The target was a bacterial DUF5678 domain-containing protein, possibly a single domain of it.

Target sequence: MAVGDFMTKEEIYAEFESEWIVLKDPVVENYEVKGGILVSHGKDRDAVYAKMSEIPIPRSIATMYTGKIPKGTAVVI

Starting antibody Fv, numbered sequentially along each chain: VH: EVQLVESGGGLVQPGGSLRLSCAASGYSFTFYIIHWVRQAPGKGLEWIGGILPFIGKPIFSPKFKGRFTISADTSKNTAYLQMNSLRAEDTAVYYCARDDIGKGLDYWGQGTLVTVSS VL: DIQMTQSPSSLSASVGDRVTITCRASSSVDGYAVHWYQQKPGKAPKLLIYSDDTLQSGVPSRFSGSRSGTDFTLTISSLQPEDFATYYCQQSLGNLPVLTFGQGTKVEIK

The two are predicted to dock like this:
Amino acid sequence: MAVGDFMTKEEIYAEFESEWIVLKDPVVENYEVKGGILVSHGKDRDAVYAKMSEIPIPRSIATMYTGKIPKGTAVVI
Amino acid sequence: EVQLVESGGGLVQPGGSLRLSCAASGYSFTFYIIHWVRQAPGKGLEWIGGILPFIGKPIFSPKFKGRFTISADTSKNTAYLQMNSLRAEDTAVYYCARDDIGKGLDYWGQGTLVTVSS
Amino acid sequence: DIQMTQSPSSLSASVGDRVTITCRASSSVDGYAVHWYQQKPGKAPKLLIYSDDTLQSGVPSRFSGSRSGTDFTLTISSLQPEDFATYYCQQSLGNLPVLTFGQGTKVEIK
């Protein structure tokens, strides 16, 4: 699983522990993020979020934090 | 240290307009959502809307769209709430708060009072 | 729309009491967390607990949160005089940054 790959929410939580995540083109169903294309991840929130600038306009973005059991830390922007 | 400071409140007549400012410091303003939340005297907290400064497009509670506008100026680390066509029921303390995305509203300003009265 | 219903609206308790405040989401929308805030008169709200059960830095350990389905609970294990305040739960509409606050619970110390 690498930057540029589509990852499900479950794969993201399994792969990354207590990390910030930026996704592009998220799949959203019933107000829940189900996955997206991995743009950046890591322990440094500011560094991870700075990568949003690499996403072409018009942007479709979701962010996540994987420090809790699934549900509650993803935000569609 | 993270700080948010609201300003621009005061007395205004019904039908008037007022612009509130939320000056932020001590963190990366561009990548945290700023929410506006108000509280009428003796009442609970009411969410107005929010903005991620990087995106610049606000999201509103349906109750407030059309009369209120939210914007952000990343060169000044300041968010704004423009309120138009004010009514007596808009009398409240107005707070700005930082959303640590998915982790709640971790820092709040002290609030600014808006009084709408003839 | 998601609505948050807090109960009770107010309560009176003695120093040392165990206090429980409940917040219920009106819908079974999955994938979102509840946050809890304390507000003292004349002050801004203060984040106590985020993501259902995680204690914010600097918050005394007598505060705790839990979740059972759409029911969310804030517990004060041994009420102190400084805990006189109004408490609010808050939730997002799923993973959207659309917020809803409960109506508040006023805790009065007897």

All structures and binding outcomes here were computational predictions, and none was measured.

The first candidate carried heavy-chain L52F, in CDR-H2, where the leucine had rested against target I77. With this substitution, binding rose, per the model. The phenylalanine kept I77 and also reached target M52, although heavy-chain I55 lost its own contact with I77. The larger ring probably covered more of this hydrophobic patch. The candidate became the incumbent.

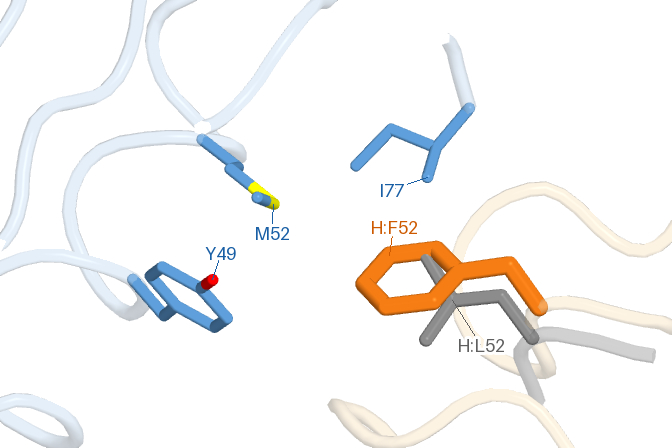
Heavy-chain L52F, with the old side chain in gray, the new one in orange, and target Y49, M52 and I77 in blue. Here and below, any dashes link polar atoms that lie close in one sampled model; some don't hold up in repeat predictions, and the text doesn't count them.

Next came light-chain N95S and L96F, in CDR-L3. N95 had hydrogen-bonded to the backbone of target Y31, V33, A74 and V76, while L96 lay against Y31 and V76. In a word, the prediction was better. Serine preserved those hydrogen bonds with a smaller side chain, and phenylalanine added target V28, plausibly filling out a nonpolar site. This comparison could not divide the credit, and both substitutions entered the incumbent.

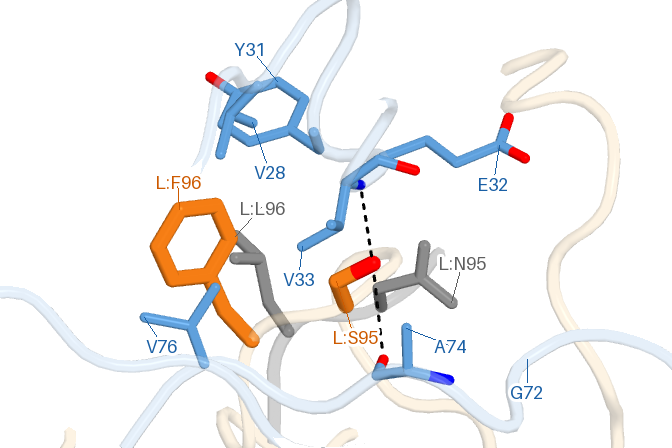
Light-chain N95S and L96F with target V28, Y31, E32, V33, A74 and V76.

Heavy-chain F31R was paired with light-chain G31Y. F31, in CDR-H1, had packed against target D46, Y49 and A50 and hydrogen-bonded through its backbone to R45; G31, in CDR-L1, only grazed target K71 and G72. The predicted outcome was a large loss of affinity. No reliable binding pose emerged, so trading a ring for a charge and crowding the glycine site both remained possible causes.

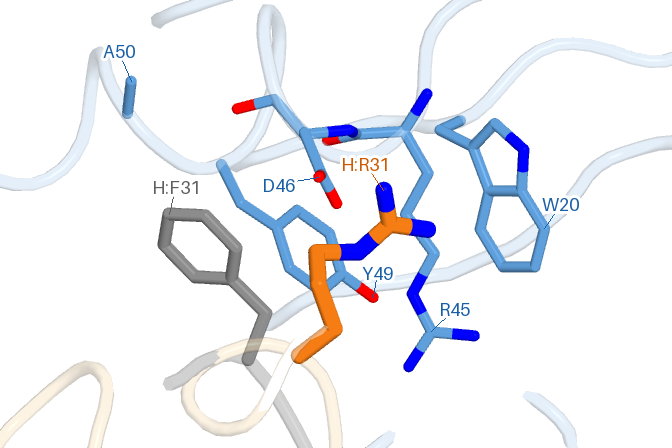
Heavy-chain F31R laid onto the incumbent's pose, near target R45, D46, Y49 and A50.

Heavy-chain I101F changed a CDR-H3 residue that had nestled among target Y49, T63 and V75. On the prediction, I'd call it a heavy loser for binding. The ring kept Y49 and V75 but touched R45 instead of T63, and heavy-chain Y32 lost its hydrogen bond to R45. A rigid, bulky group probably fitted poorly here and disturbed its neighbors.

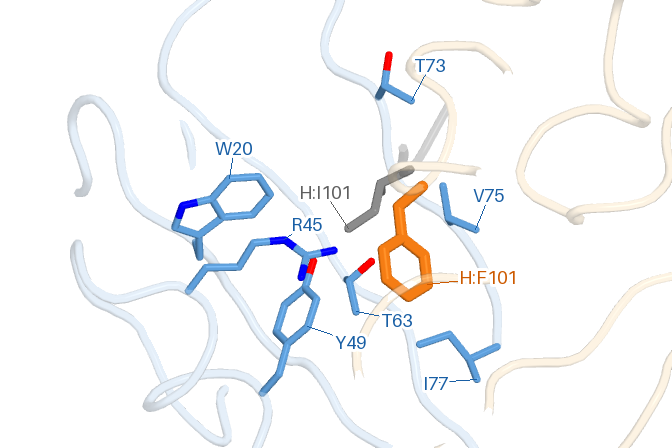
Heavy-chain I101F among target W20, R45, Y49, T63 and V75.

Light-chain F96W enlarged the ring that sat against target V28, Y31 and V76. Relative to the incumbent, modelled binding deteriorated sharply. Tryptophan touched the same residues, but light-chain S95 stopped packing against target V33, and the heavy-chain Y32 bond to target R45 disappeared. The indole may have been too large to fit without shifting the antibody.

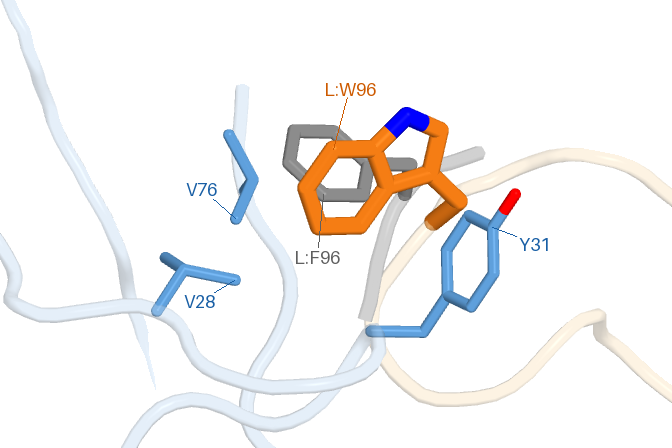
Light-chain F96W beside target V28, Y31 and V76.

Light-chain L93M was tried in CDR-L3, where leucine had leaned on target Y31. Binding dropped, per the model. Methionine still touched Y31, while heavy-chain Y32 lost its bond to target R45. The local contacts did not explain the decline, though a more flexible side chain may have cost more to hold still.

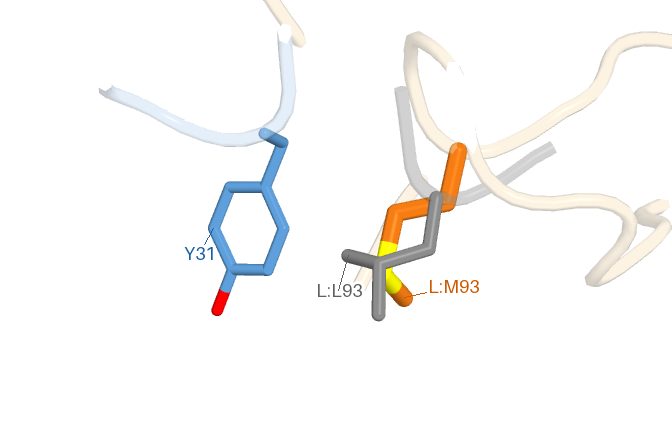
Light-chain L93M beside target Y31.

The following candidate combined light-chain Y32H and S95I. Y32 had only brushed target E32, whereas S95 hydrogen-bonded to the backbone of target Y31, V33, A74 and V76. Summed up, the prediction was much worse. Histidine found no stable contact. Isoleucine touched more target residues than serine had, yet kept only the backbone bond to V76. Extra packing probably could not repay the lost hydrogen bonds, although neither substitution was tested alone.

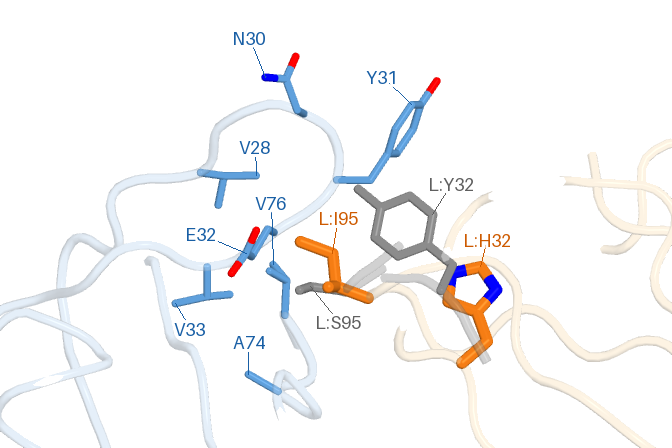
Light-chain S95I and Y32H with target V28, Y31, E32, V33, A74 and V76.

Heavy-chain F31K and light-chain G31D put charges in place of the ring on target D46, Y49 and A50 and the glycine near target K71. The forecast was a steep loss of affinity, and the model could not place the antibody with confidence. Opposite charges lay near both sites, but that proximity apparently did not make up for whatever the original residues supplied.

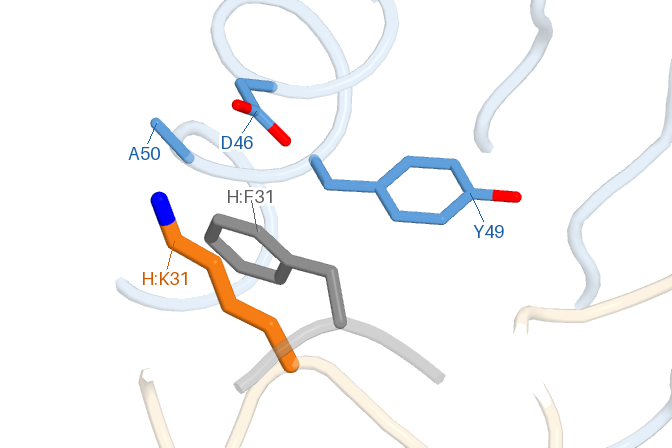
Heavy-chain F31K near target D46, Y49 and A50.

Heavy-chain F31I and light-chain G31P offered nonpolar replacements for the same ring against target Y49 and the same glycine at the edge of the interface. I'd rate the pair a severe loser for predicted binding. Again there was no trustworthy pose. Isoleucine lacks a flat aromatic face and proline restricts the backbone, so either could have mattered. These positions had always changed together, leaving the blame unassigned.

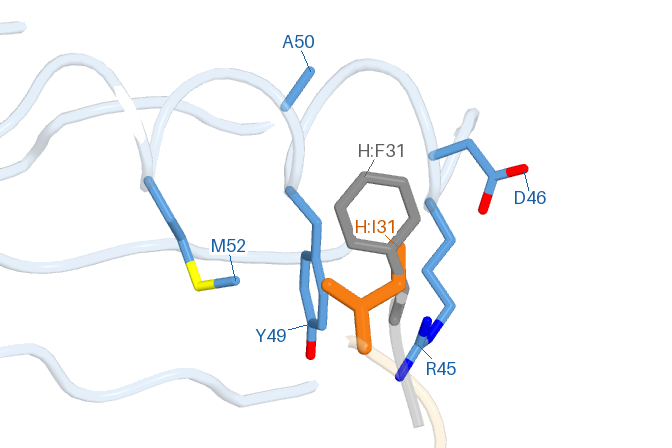
Heavy-chain F31I near target R45, D46, Y49, A50 and M52.

Heavy-chain F52L came with light-chain G94F. In the incumbent, F52 contacted target Y49, M52 and I77, and G94 skimmed target Y31. By comparison, computed binding deteriorated greatly, and the pose became uncertain. Leucine at heavy-chain 52 had been accommodated in the starting design, so suspicion fell more on G94F, which may have crowded or reshaped CDR-L3 beside its hydrogen bonds.

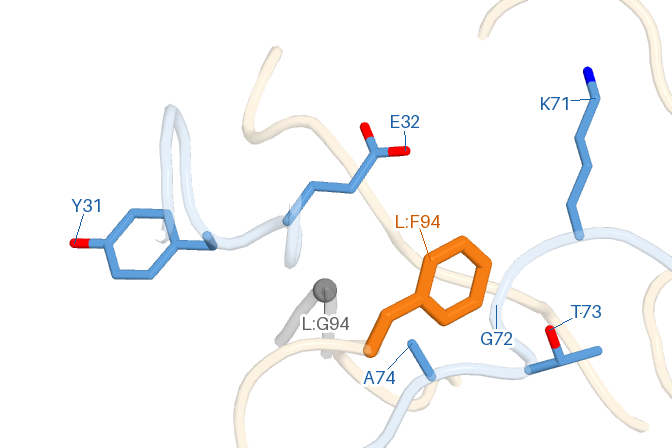
Light-chain G94F laid onto the incumbent's pose, near target Y31, E32, K71, G72, T73 and A74.

Heavy-chain Y32P and I101T were tried together. Y32 had both packed against and hydrogen-bonded to target R45, while I101 touched target Y49, T63 and V75. Binding fell steeply, per the model. Proline scarcely reached R45, and threonine packed only against target W20. Heavy-chain S28 and F31 also lost their hydrogen bonds to target D46 and R45. Proline may have distorted CDR-H1, and threonine may have been too short for its site.

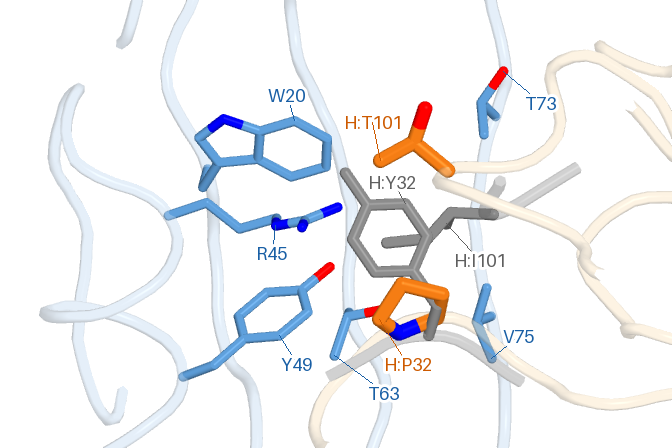
Heavy-chain I101T and Y32P with target W20, R45, Y49, T63 and V75.

Light-chain F96L restored the original leucine where phenylalanine had touched target V28, Y31 and V76. The one-word prediction was worse. The V28 contact vanished, as did the heavy-chain Y32 hydrogen bond and D100 salt bridge to target R45. Because S95 remained, this isolated a benefit from F96. Taken with the tryptophan result, it suggested a site sized for a single ring.

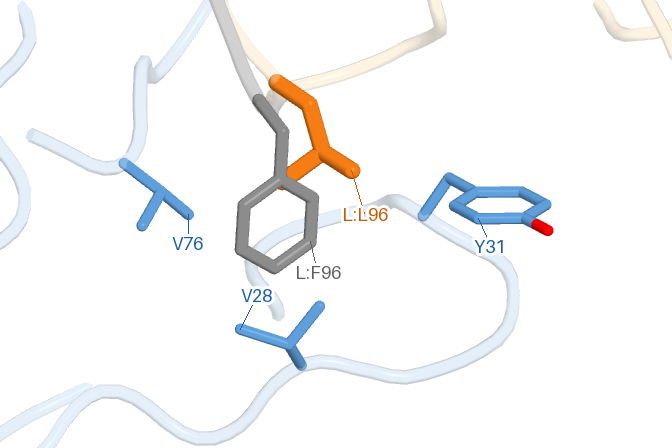
Light-chain F96L beside target V28, Y31 and V76.

Heavy-chain F31Y and I101L were conservative changes to the ring on target D46, Y49 and A50 and the isoleucine on target Y49, T63 and V75. The predicted outcome was essentially no change in affinity. Tyrosine kept the backbone bond to target R45 and most of the packing, exchanging A50 for M52, while leucine retained only Y49. Both seemed tolerable, though opposing effects could have cancelled. The incumbent stayed.

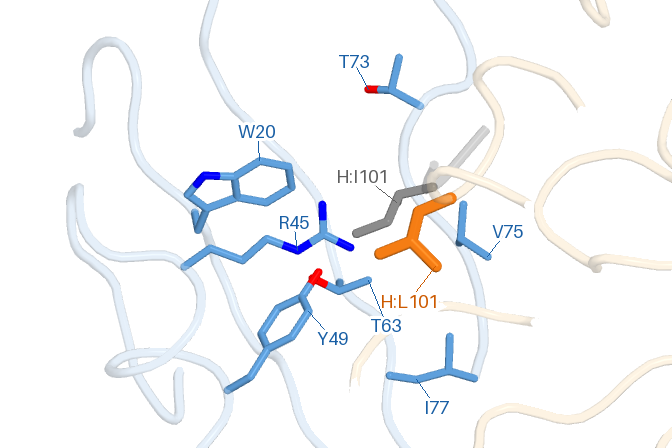
Heavy-chain I101L among target W20, R45, Y49, T63 and V75.

Heavy-chain I101Q was joined by light-chain T54A. The isoleucine had made only packing contacts with target Y49, T63 and V75, and the threonine, in CDR-L2, lay at the fringe of target P70. I'd call this pair a predicted winner for binding. Glutamine packed against target W20, T63 and V75 and hydrogen-bonded to Y49 and to both the side chain and backbone of T63. Alanine remained marginal. A slender side chain with a polar tip plausibly satisfied groups that isoleucine, leucine and phenylalanine could not, and that threonine may not have reached. Neither substitution was isolated, and both passed into the new incumbent.

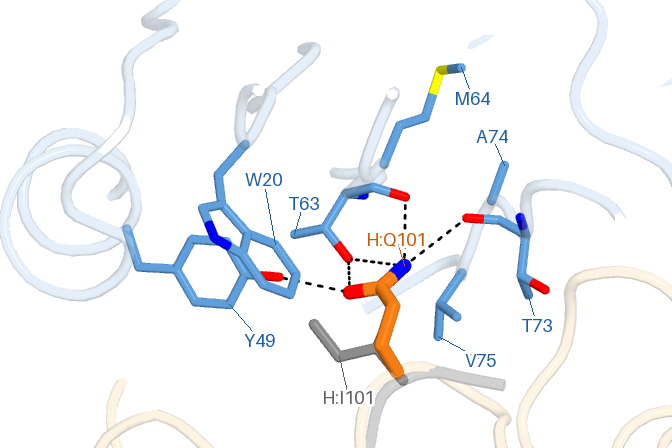
Heavy-chain I101Q among target W20, Y49, T63 and V75.

Heavy-chain D100I accompanied light-chain D53E. D100 had formed a salt bridge with target R45, while D53 made only glancing contact with target P70. Against the incumbent, expected binding deteriorated. Isoleucine packed against target W20, and glutamate held no lasting contact. Giving up the charge partner of R45 was the likeliest cost, though the second substitution could have contributed.

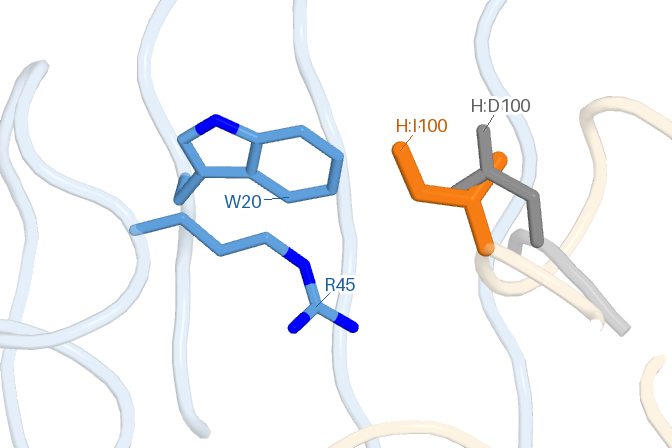
Heavy-chain D100I near target W20 and R45.

Light-chain D30E and G94D were tried at residues that had only lightly touched target E32 and Y31, respectively. Binding dropped sharply, per the model. Glutamate made no persistent contact, aspartate pressed against target G72, and heavy-chain Y32 lost its bond to target R45. As with G94F, adding a side chain at light-chain 94 may have strained the loop, and the extra negative charge near target E32 may have compounded this. Neither glycine replacement was tested alone.

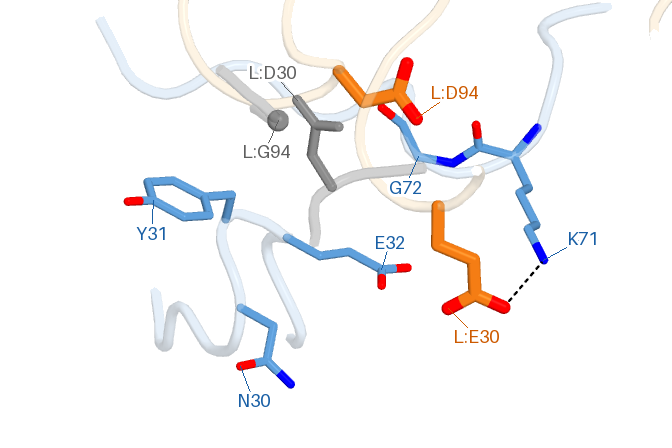
Light-chain G94D and D30E near target N30, Y31, E32, K71 and G72.

The best design overall carried heavy-chain L52F and I101Q with light-chain T54A, N95S and L96F. It was predicted to bind far better than the starting antibody, with a confidently modelled interface.

Final sequence: VH: EVQLVESGGGLVQPGGSLRLSCAASGYSFTFYIIHWVRQAPGKGLEWIGGIFPFIGKPIFSPKFKGRFTISADTSKNTAYLQMNSLRAEDTAVYYCARDDQGKGLDYWGQGTLVTVSS VL: DIQMTQSPSSLSASVGDRVTITCRASSSVDGYAVHWYQQKPGKAPKLLIYSDDALQSGVPSRFSGSRSGTDFTLTISSLQPEDFATYYCQQSLGSFPVLTFGQGTKVEIK

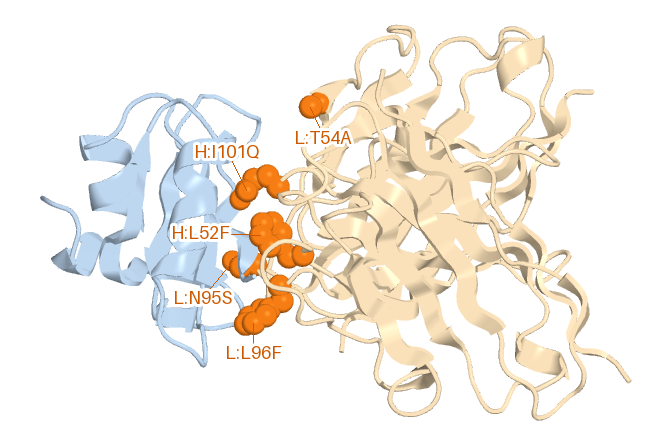
The final complex, with the target in pale blue, the antibody in pale orange, and side chains that differ from the start as orange spheres.

On the heavy chain, the predictions favored an aromatic ring at 31 against target Y49, and phenylalanine at 52 across target Y49, M52 and I77, with heavy-chain F54 and I55 packing nearby. They favored keeping heavy-chain Y32 and D100 as partners for target R45. At heavy-chain 101, the best design used glutamine, which combined packing with hydrogen bonds to target Y49 and T63.

On the light chain, they favored leucine at 93 against target Y31, a small polar residue at 95 to hydrogen-bond with the target backbone, and phenylalanine at 96 against target V28, Y31 and V76. They disfavored oversized rings at heavy-chain 101 and light-chain 96. Less certainly, because the evidence came from paired substitutions, they argued against a branched hydrophobic residue at light-chain 95, proline at heavy-chain 32, and replacing the light-chain glycines at 31 and 94, however little those glycines touched the target.